Client: How does a binder cover greasy helical surfaces while satisfying the charged and polar groups around them? That is the problem at this site on an odorant binding protein from Stomoxys calcitrans.

The target is: MKFMVILLAIFACVSADDWTPKKSREIREIRQACMETISLTESQKKKIENFDFPNDEAVRKYIVCTLEKMEICCTSHGFHVNRLIKQTNKDLGSEQGKDVVEECLRNNPKGDNEIEIYAHDVYTCLIDEVTKIIES

My starting minibinder, 70 residues long, is: MSIISSLRRRIRSDRHFRSRSRRERFRRIRRLLRYFLYYFDNSDSVSDEDLSFIQFLLAMLEFFEVDVDD

A model of the two together, with the target as the first chain:
């Protein structure tokens, strides 16, 4: 039924996002896969393990690799803002947490930047803001 | 009482905190945040927003963490 297929496609377009936040094990597997795919030096790996994400080409590619596998960022759309918020706020949702994420997105617009630069800007903004909150 | 203020007080009382790597500092912070969630889960002294913000911080730490050891 071609008419029913069109209606199902329309409903899929307006349906709630069926993506769910990645669980801890899924995140670890994604990071391992990206570590194997992206050629990081041992120095770069040690920095990443220490929550340091230098603005190096390989590190930017690693960040994009992880975000794309988590389905939170993609080349054609940038960040899926609702997915980023859900991944970092869980079901309970924090208004302060949402404000942190939205501020980083607002302060680091994609503009004309390549996805790797944009993703790195947002990623490092988030870790810097969380660090300030935790370690002040 | 702010849970974040309690966290910062615990950090300031740890004389070795600043000598640790960022990874080790964040591991210690994660343990403290989990302790605060457990301790305050049945408490009327903290708001739902306070608890949700702690859960946000934990989720953010997990979001960035690279686990290279078992």

Consultant: All structures and binding changes here are computed predictions, not laboratory measurements. Substitutions are always in the binder, and the partners they contact belong to the target.

Client: Take L7→F with E49→I. L7 rests on target I134, while binder E49, in helix 3, hydrogen-bonds to S94, E95 and Q96.

Consultant: The modelled interaction gets much weaker. F7 still meets I134, but I49 has no lasting partner. Its side chain cannot accept hydrogen bonds, a likely cost, though the substitutions aren't separated.

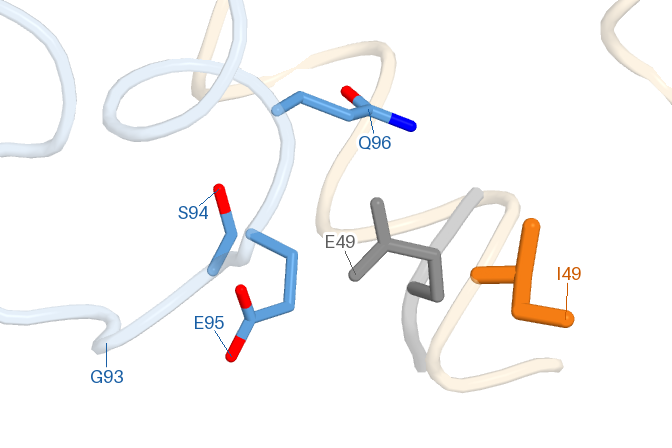
E49→I beside target G93 to Q96, with the old side chain gray, the new one orange and target residues blue. Throughout, dashed lines are the polar contacts of just the one model drawn; only those that persist from model to model count as bonds in the text.

Client: What about L7→Y with F56→L? L7 touches I134, and F56 lies against T88, G97, V100 and V101.

Consultant: Predicted binding falls sharply. Y7 hydrogen-bonds to the I134 backbone, but the binder shifts and L56 meets N89, S94 and Q96. Leucine may fill the ring's place poorly.

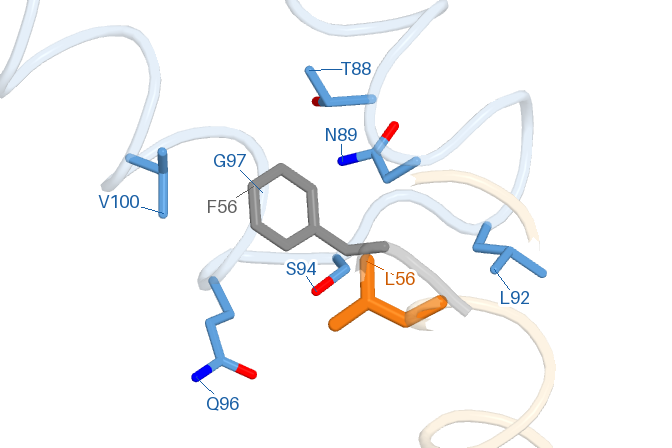
F56→L with target T88, N89, S94, Q96, G97 and V100.

Client: And S21→D, R23→A and A59→S? S21 grazes N50, R23 touches F51 and bonds to N50 through its backbone, and A59 meets T88.

Consultant: This candidate is weaker in the model. D21 still grazes N50, A23 keeps the backbone bond but loses F51, and S59 adds K90. Binder R22 also loses its salt bridge to D52, which may contribute.

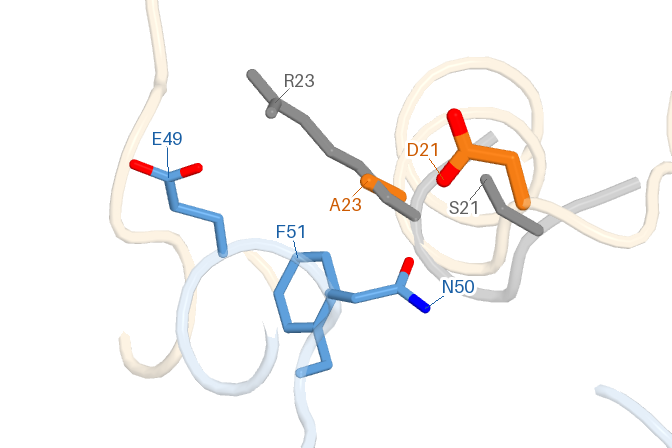
R23→A and S21→D near target E49, N50 and F51.

Client: Consider R25→Q, F56→K and E65→D. R25 pairs with E135, F56 covers the V100 patch, and E65 touches F51 and makes a backbone bond to R31.

Consultant: The modelled interaction weakens greatly. The binder moves, Q25 leaves E135, K56 touches only Q96, and D65 keeps only F51. Charged lysine probably suits the valine patch badly, though all three could matter.

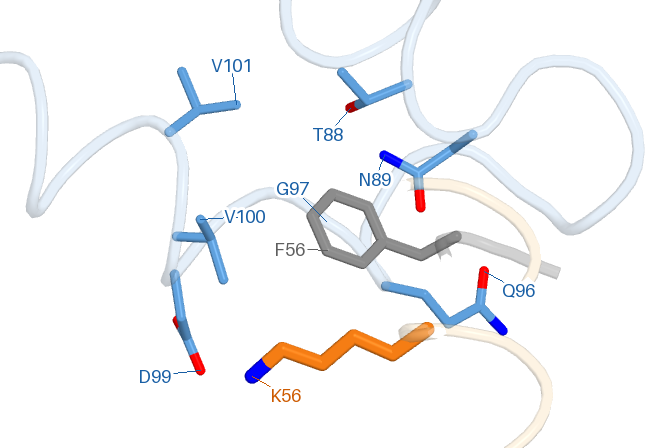
F56→K with target T88, Q96, G97, V100 and V101.

Client: How do R8→Y and F53→Q fare? R8 bonds to the I133 backbone and touches S136; binder F53 spans Q96, G97 and I133.

Consultant: They give a far weaker predicted interaction. Y8 has no stable contact, and Q53 only brushes Q96 and I133. Both helix 1 and helix 3 seem to lose their hold around target I133.

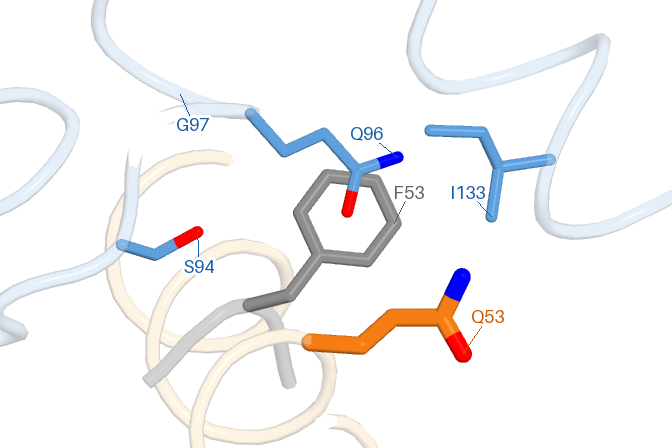
F53→Q among target S94, Q96, G97 and I133.

Client: What of R22→Y with V68→N? R22 pairs with D52 and hydrogen-bonds to N50, F51 and T131. V68 has no regular partner.

Consultant: Modelled binding drops a long way. Y22 retains only N50, and N68 stays free. I suspect position 22, since tyrosine cannot reproduce arginine's positive charge and spread of hydrogen-bond donors.

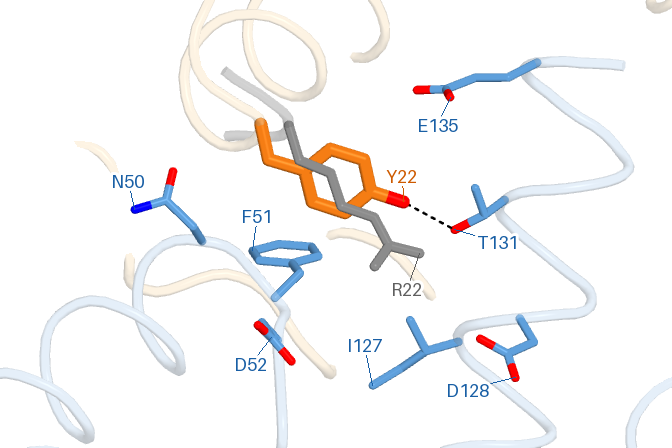
R22→Y with target N50, F51, D52 and T131.

Client: Suppose we combine I4→W, F53→N and E65→L. I4 skims I133, binder F53 covers Q96, G97 and I133, and E65 contacts R31 and F51.

Consultant: The computed interaction is much weaker. W4 rests on I133 and L65 keeps both partners, while N53 trades the ring's contacts for a hydrogen bond to S94. That bond may be poor compensation for the lost packing.

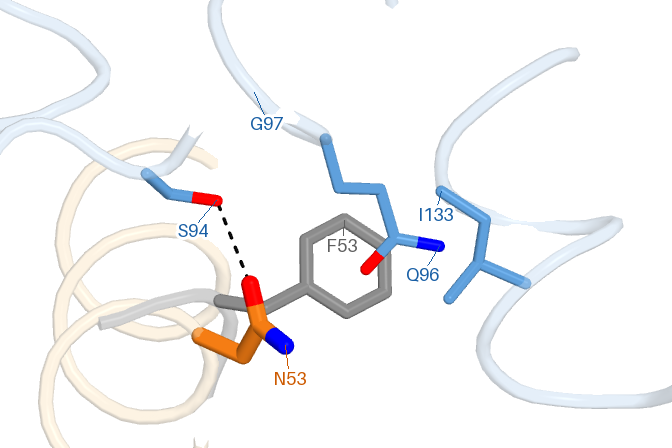
F53→N beside target S94, Q96, G97 and I133.

Client: And E49→N, F53→H and F64→Y? Binder E49 and F53 sit around target Q96, while F64 nestles among F51, Y123, L126 and I127.

Consultant: A large loss is predicted. The binder has no reliable placement, so new contacts can't be read. An added hydroxyl might fit poorly in F64's greasy surroundings, but either other substitution could be responsible.

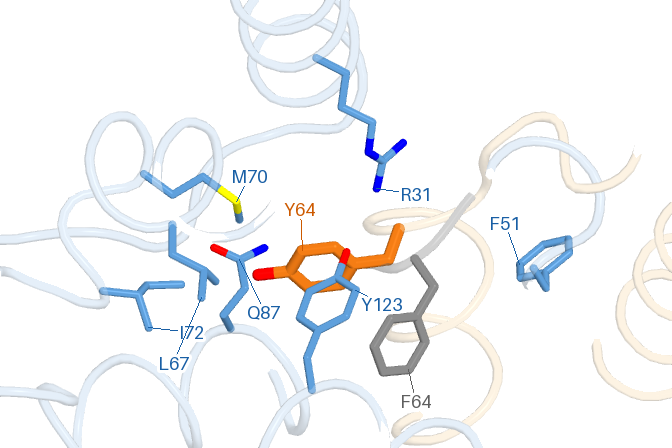
F64→Y laid onto the earlier design's pose, near target F51, L67, M70 and Y123.

Client: What happens with I29→E, E65→L and V66→T? I29 touches I134, E65 meets R31 and F51, and V66 lies against target R31, M35 and E49.

Consultant: The modelled interaction becomes far weaker, with no dependable bound arrangement. Making two nonpolar contacts polar is a plausible cause, especially with a charge facing I134.

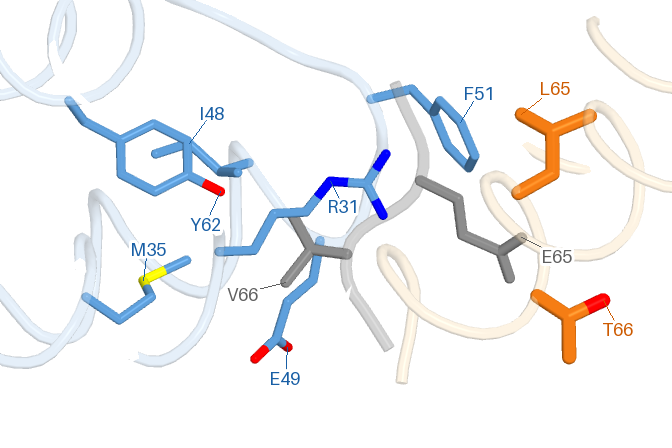
V66→T and E65→L overlaid on the earlier pose, with target R31, M35, E49 and F51.

Client: Those same loop residues, contacting target R31, M35, E49 and F51, also change in E65→K with V66→L. What follows?

Consultant: Predicted binding weakens severely. K65 keeps the backbone bond to R31 but loses F51, and L66 moves to the target's I48 and F53. Repulsion between lysine and R31, or a displaced tail, could explain it.

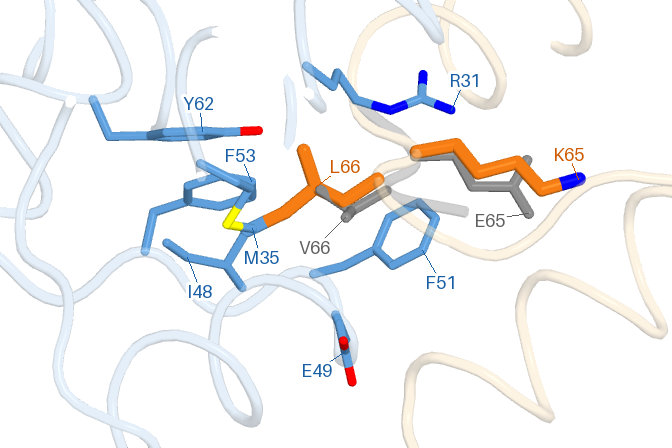
V66→L and E65→K near target R31, I48, F51 and F53.

Client: How about F17→Y, S52→A and D69→N? F17 leans on E135, S52 on S94, and D69 has no settled contact.

Consultant: The modelled interaction gets stronger, and this candidate replaces the start as the working design. Y17 adds a hydrogen bond to E135, and A52 touches L92 as well as S94. A hydroxyl suits a carboxylate and a methyl suits leucine, so either may help. N69 remains free, and all three carry forward.

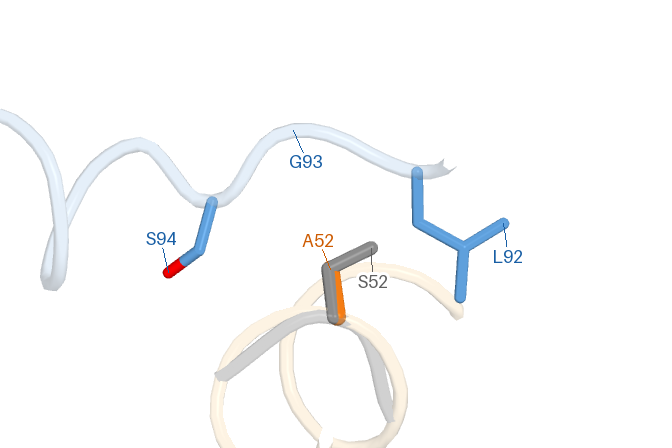
S52→A beside target L92, G93 and S94.

Client: From there, what do S21→V, E49→Q and F53→I do? S21 grazes N50, binder E49 bonds to the stretch from S94 to Q96, and binder F53 touches S94, Q96, G97 and I133.

Consultant: They weaken the modelled interaction greatly, and the binder's position becomes uncertain. Losing the charge and the ring together may loosen this end of helix 3.

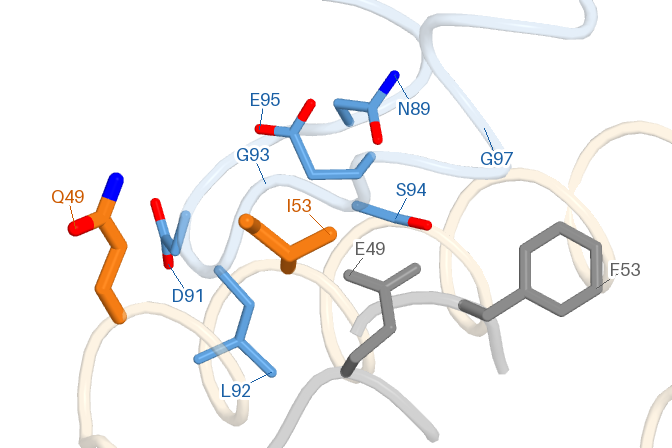
E49→Q and F53→I superimposed on the earlier pose, near target L92, S94, E95 and G97.

Client: And F53→V with F56→S? Those rings cover the surface from target S94 and I133 across to T88 and V101.

Consultant: Predicted binding is weaker. V53 only brushes S94, and S56 hydrogen-bonds to N89. Lost aromatic packing is the likely cost, although the contacts don't explain why the decline is milder than in earlier candidates replacing just one of these rings.

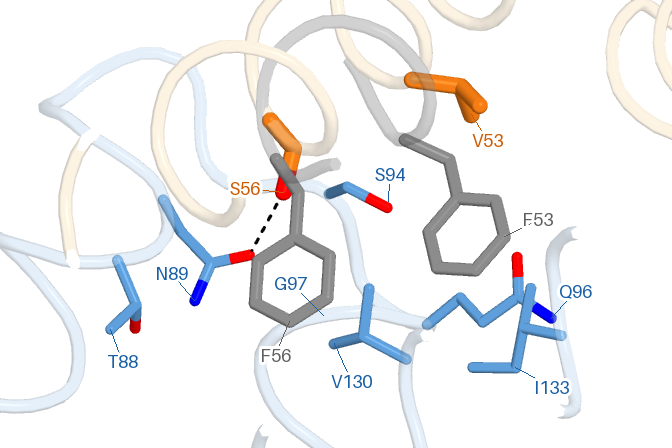
F56→S and F53→V with target T88, N89, S94, G97 and I133.

Client: Consider Y17→S, E62→L and F64→L. Y17 bonds to E135; E62 bonds to S24 and R31, touches I27 and pairs with K90; F64 sits by F51, Y123, L126 and I127.

Consultant: The computed interaction is far weaker, and no trustworthy complex emerges. Polar anchors and aromatic bulk disappear together, so the blame can't be divided.

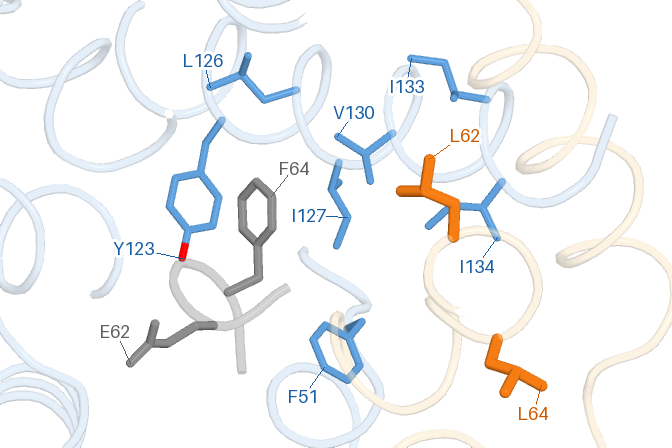
E62→L and F64→L placed on the earlier pose, with target F51, Y123, L126 and I127.

Client: What about A59→S with E65→G? A59 now touches T88 and K90, and E65 still contacts R31 and F51.

Consultant: This pair strengthens the modelled interaction, and both join the working design. S59 keeps the same neighbours, while G65 only skims I27, R31 and F51. Elsewhere, binder S21 gains a hydrogen bond to N50 and F63 reaches T88. Glycine may let the end of helix 3 settle, or serine may suit its polar neighbours; neither is tested alone.

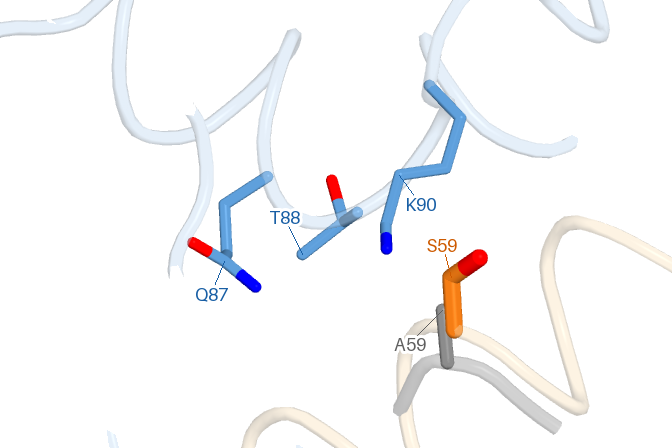
A59→S beside target Q87, T88 and K90.

Client: Then I4→L with Y39→K? I4 rests on I133, and Y39, in helix 2, has no persistent target contact.

Consultant: Modelled binding is much weaker, without a credible placement. The contacts offer no clear explanation, though Y39 might support the binder's own fold.

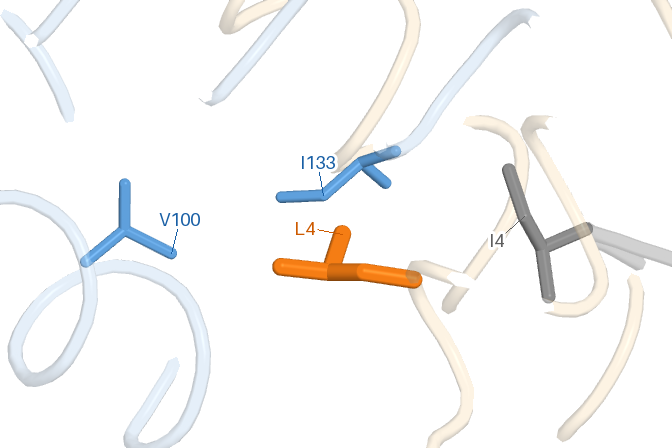
I4→L laid onto the earlier pose, near target V100 and I133.

Client: And Y39→K with L58→I? Neither original residue keeps in touch with the target.

Consultant: Again the predicted interaction weakens greatly and the placement is unresolved. Suspicion falls on the shared Y39→K, although a beta-branched isoleucine could also disturb helix 3.

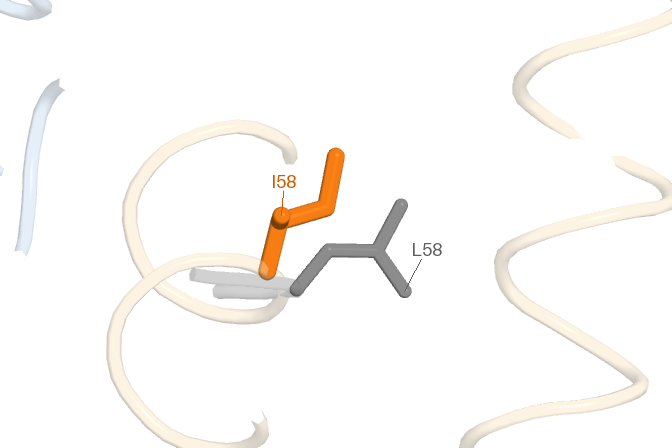
L58→I overlaid on the earlier pose, with no target residue close enough to draw.

Client: How do I4→L, R23→A and S45→T compare? I4 meets I133, R23 contacts N50 and F51, and S45 has no regular partner.

Consultant: The modelled interaction is essentially unchanged, so the working design stays. L4 and A23 preserve those contacts, and T45 remains free. Position 23 bonds through its backbone, which probably makes arginine dispensable. Tolerance of L4 here also points toward Y39→K in the earlier loss.

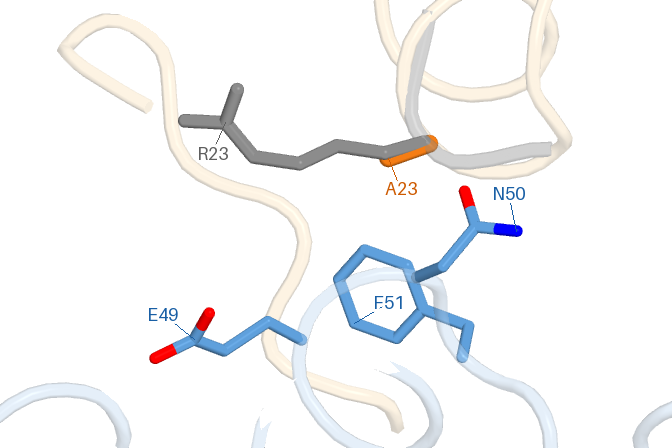
R23→A near target E49, N50 and F51.

Client: What of S13→A, S21→D and R23→A? S13 has no lasting contact, S21 hydrogen-bonds to N50, and R23 meets N50 and F51.

Consultant: The interaction comes out weaker in the prediction. A13 stays free, A23 keeps its backbone bond and F51, but D21 merely grazes N50. Both candidates combining S21→D with R23→A lose ground, whereas the one with R23→A and serine at 21 holds level, which implicates aspartate without isolating it.

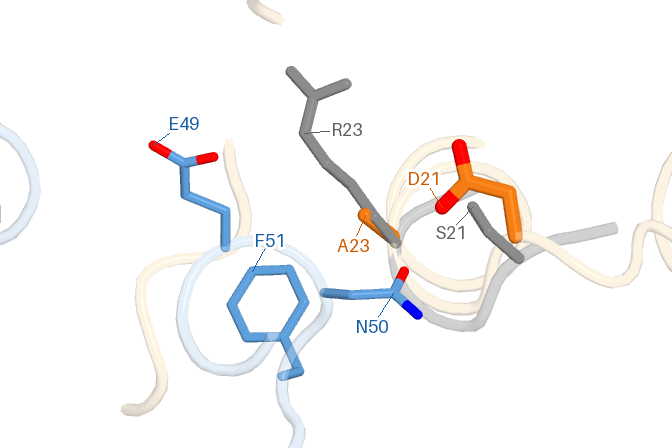
R23→A and S21→D beside target E49, N50 and F51.

Client: Which design is best overall?

Consultant: The strongest predicted interaction belongs to the working design carrying F17→Y, S52→A, A59→S, E65→G and D69→N.

Its sequence is: MSIISSLRRRIRSDRHYRSRSRRERFRRIRRLLRYFLYYFDNSDSVSDEDLAFIQFLLSMLEFFGVDVND

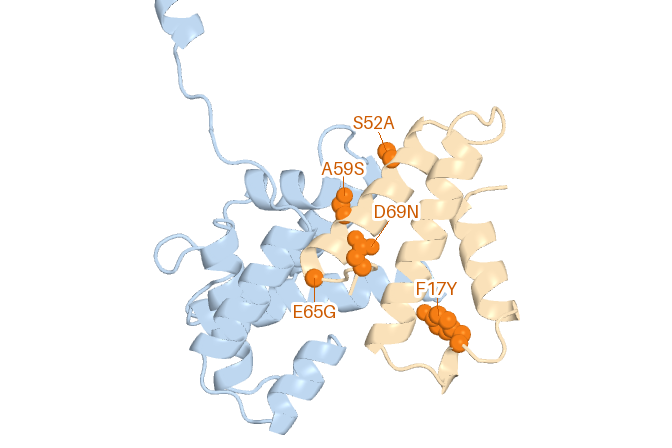
The whole final complex, with the target pale blue, the binder pale orange and side chains that differ from the start as orange spheres.

Client: So what does this target want from a binder?

Consultant: The predictions favor a large nonpolar face on helix 3. Binder F53 and F56 cover target G97, V100, V101 and I133, while M60, F63 and F64 meet the surface around L84, Y123, L126 and V130. Binder L7, I11 and I29 gather around I134. Some of this rests on contacts alone, since I11, M60 and F63 are never varied.

Around that face, they favor matched polar groups: binder E49 accepting hydrogen bonds near S94, E62 pairing with K90, R22 reaching D52 and D128, and Y17, R18 and R25 surrounding E135. Small residues fit at binder positions 21, 52, 59 and 65.

They argue against replacing the helix 3 rings, removing the charges at binder 22, 49 or 62, and introducing aspartate at 21 or lysine at 39, even though position 39 has no steady partner on the target. Because every candidate combines substitutions, each of these preferences remains an inference.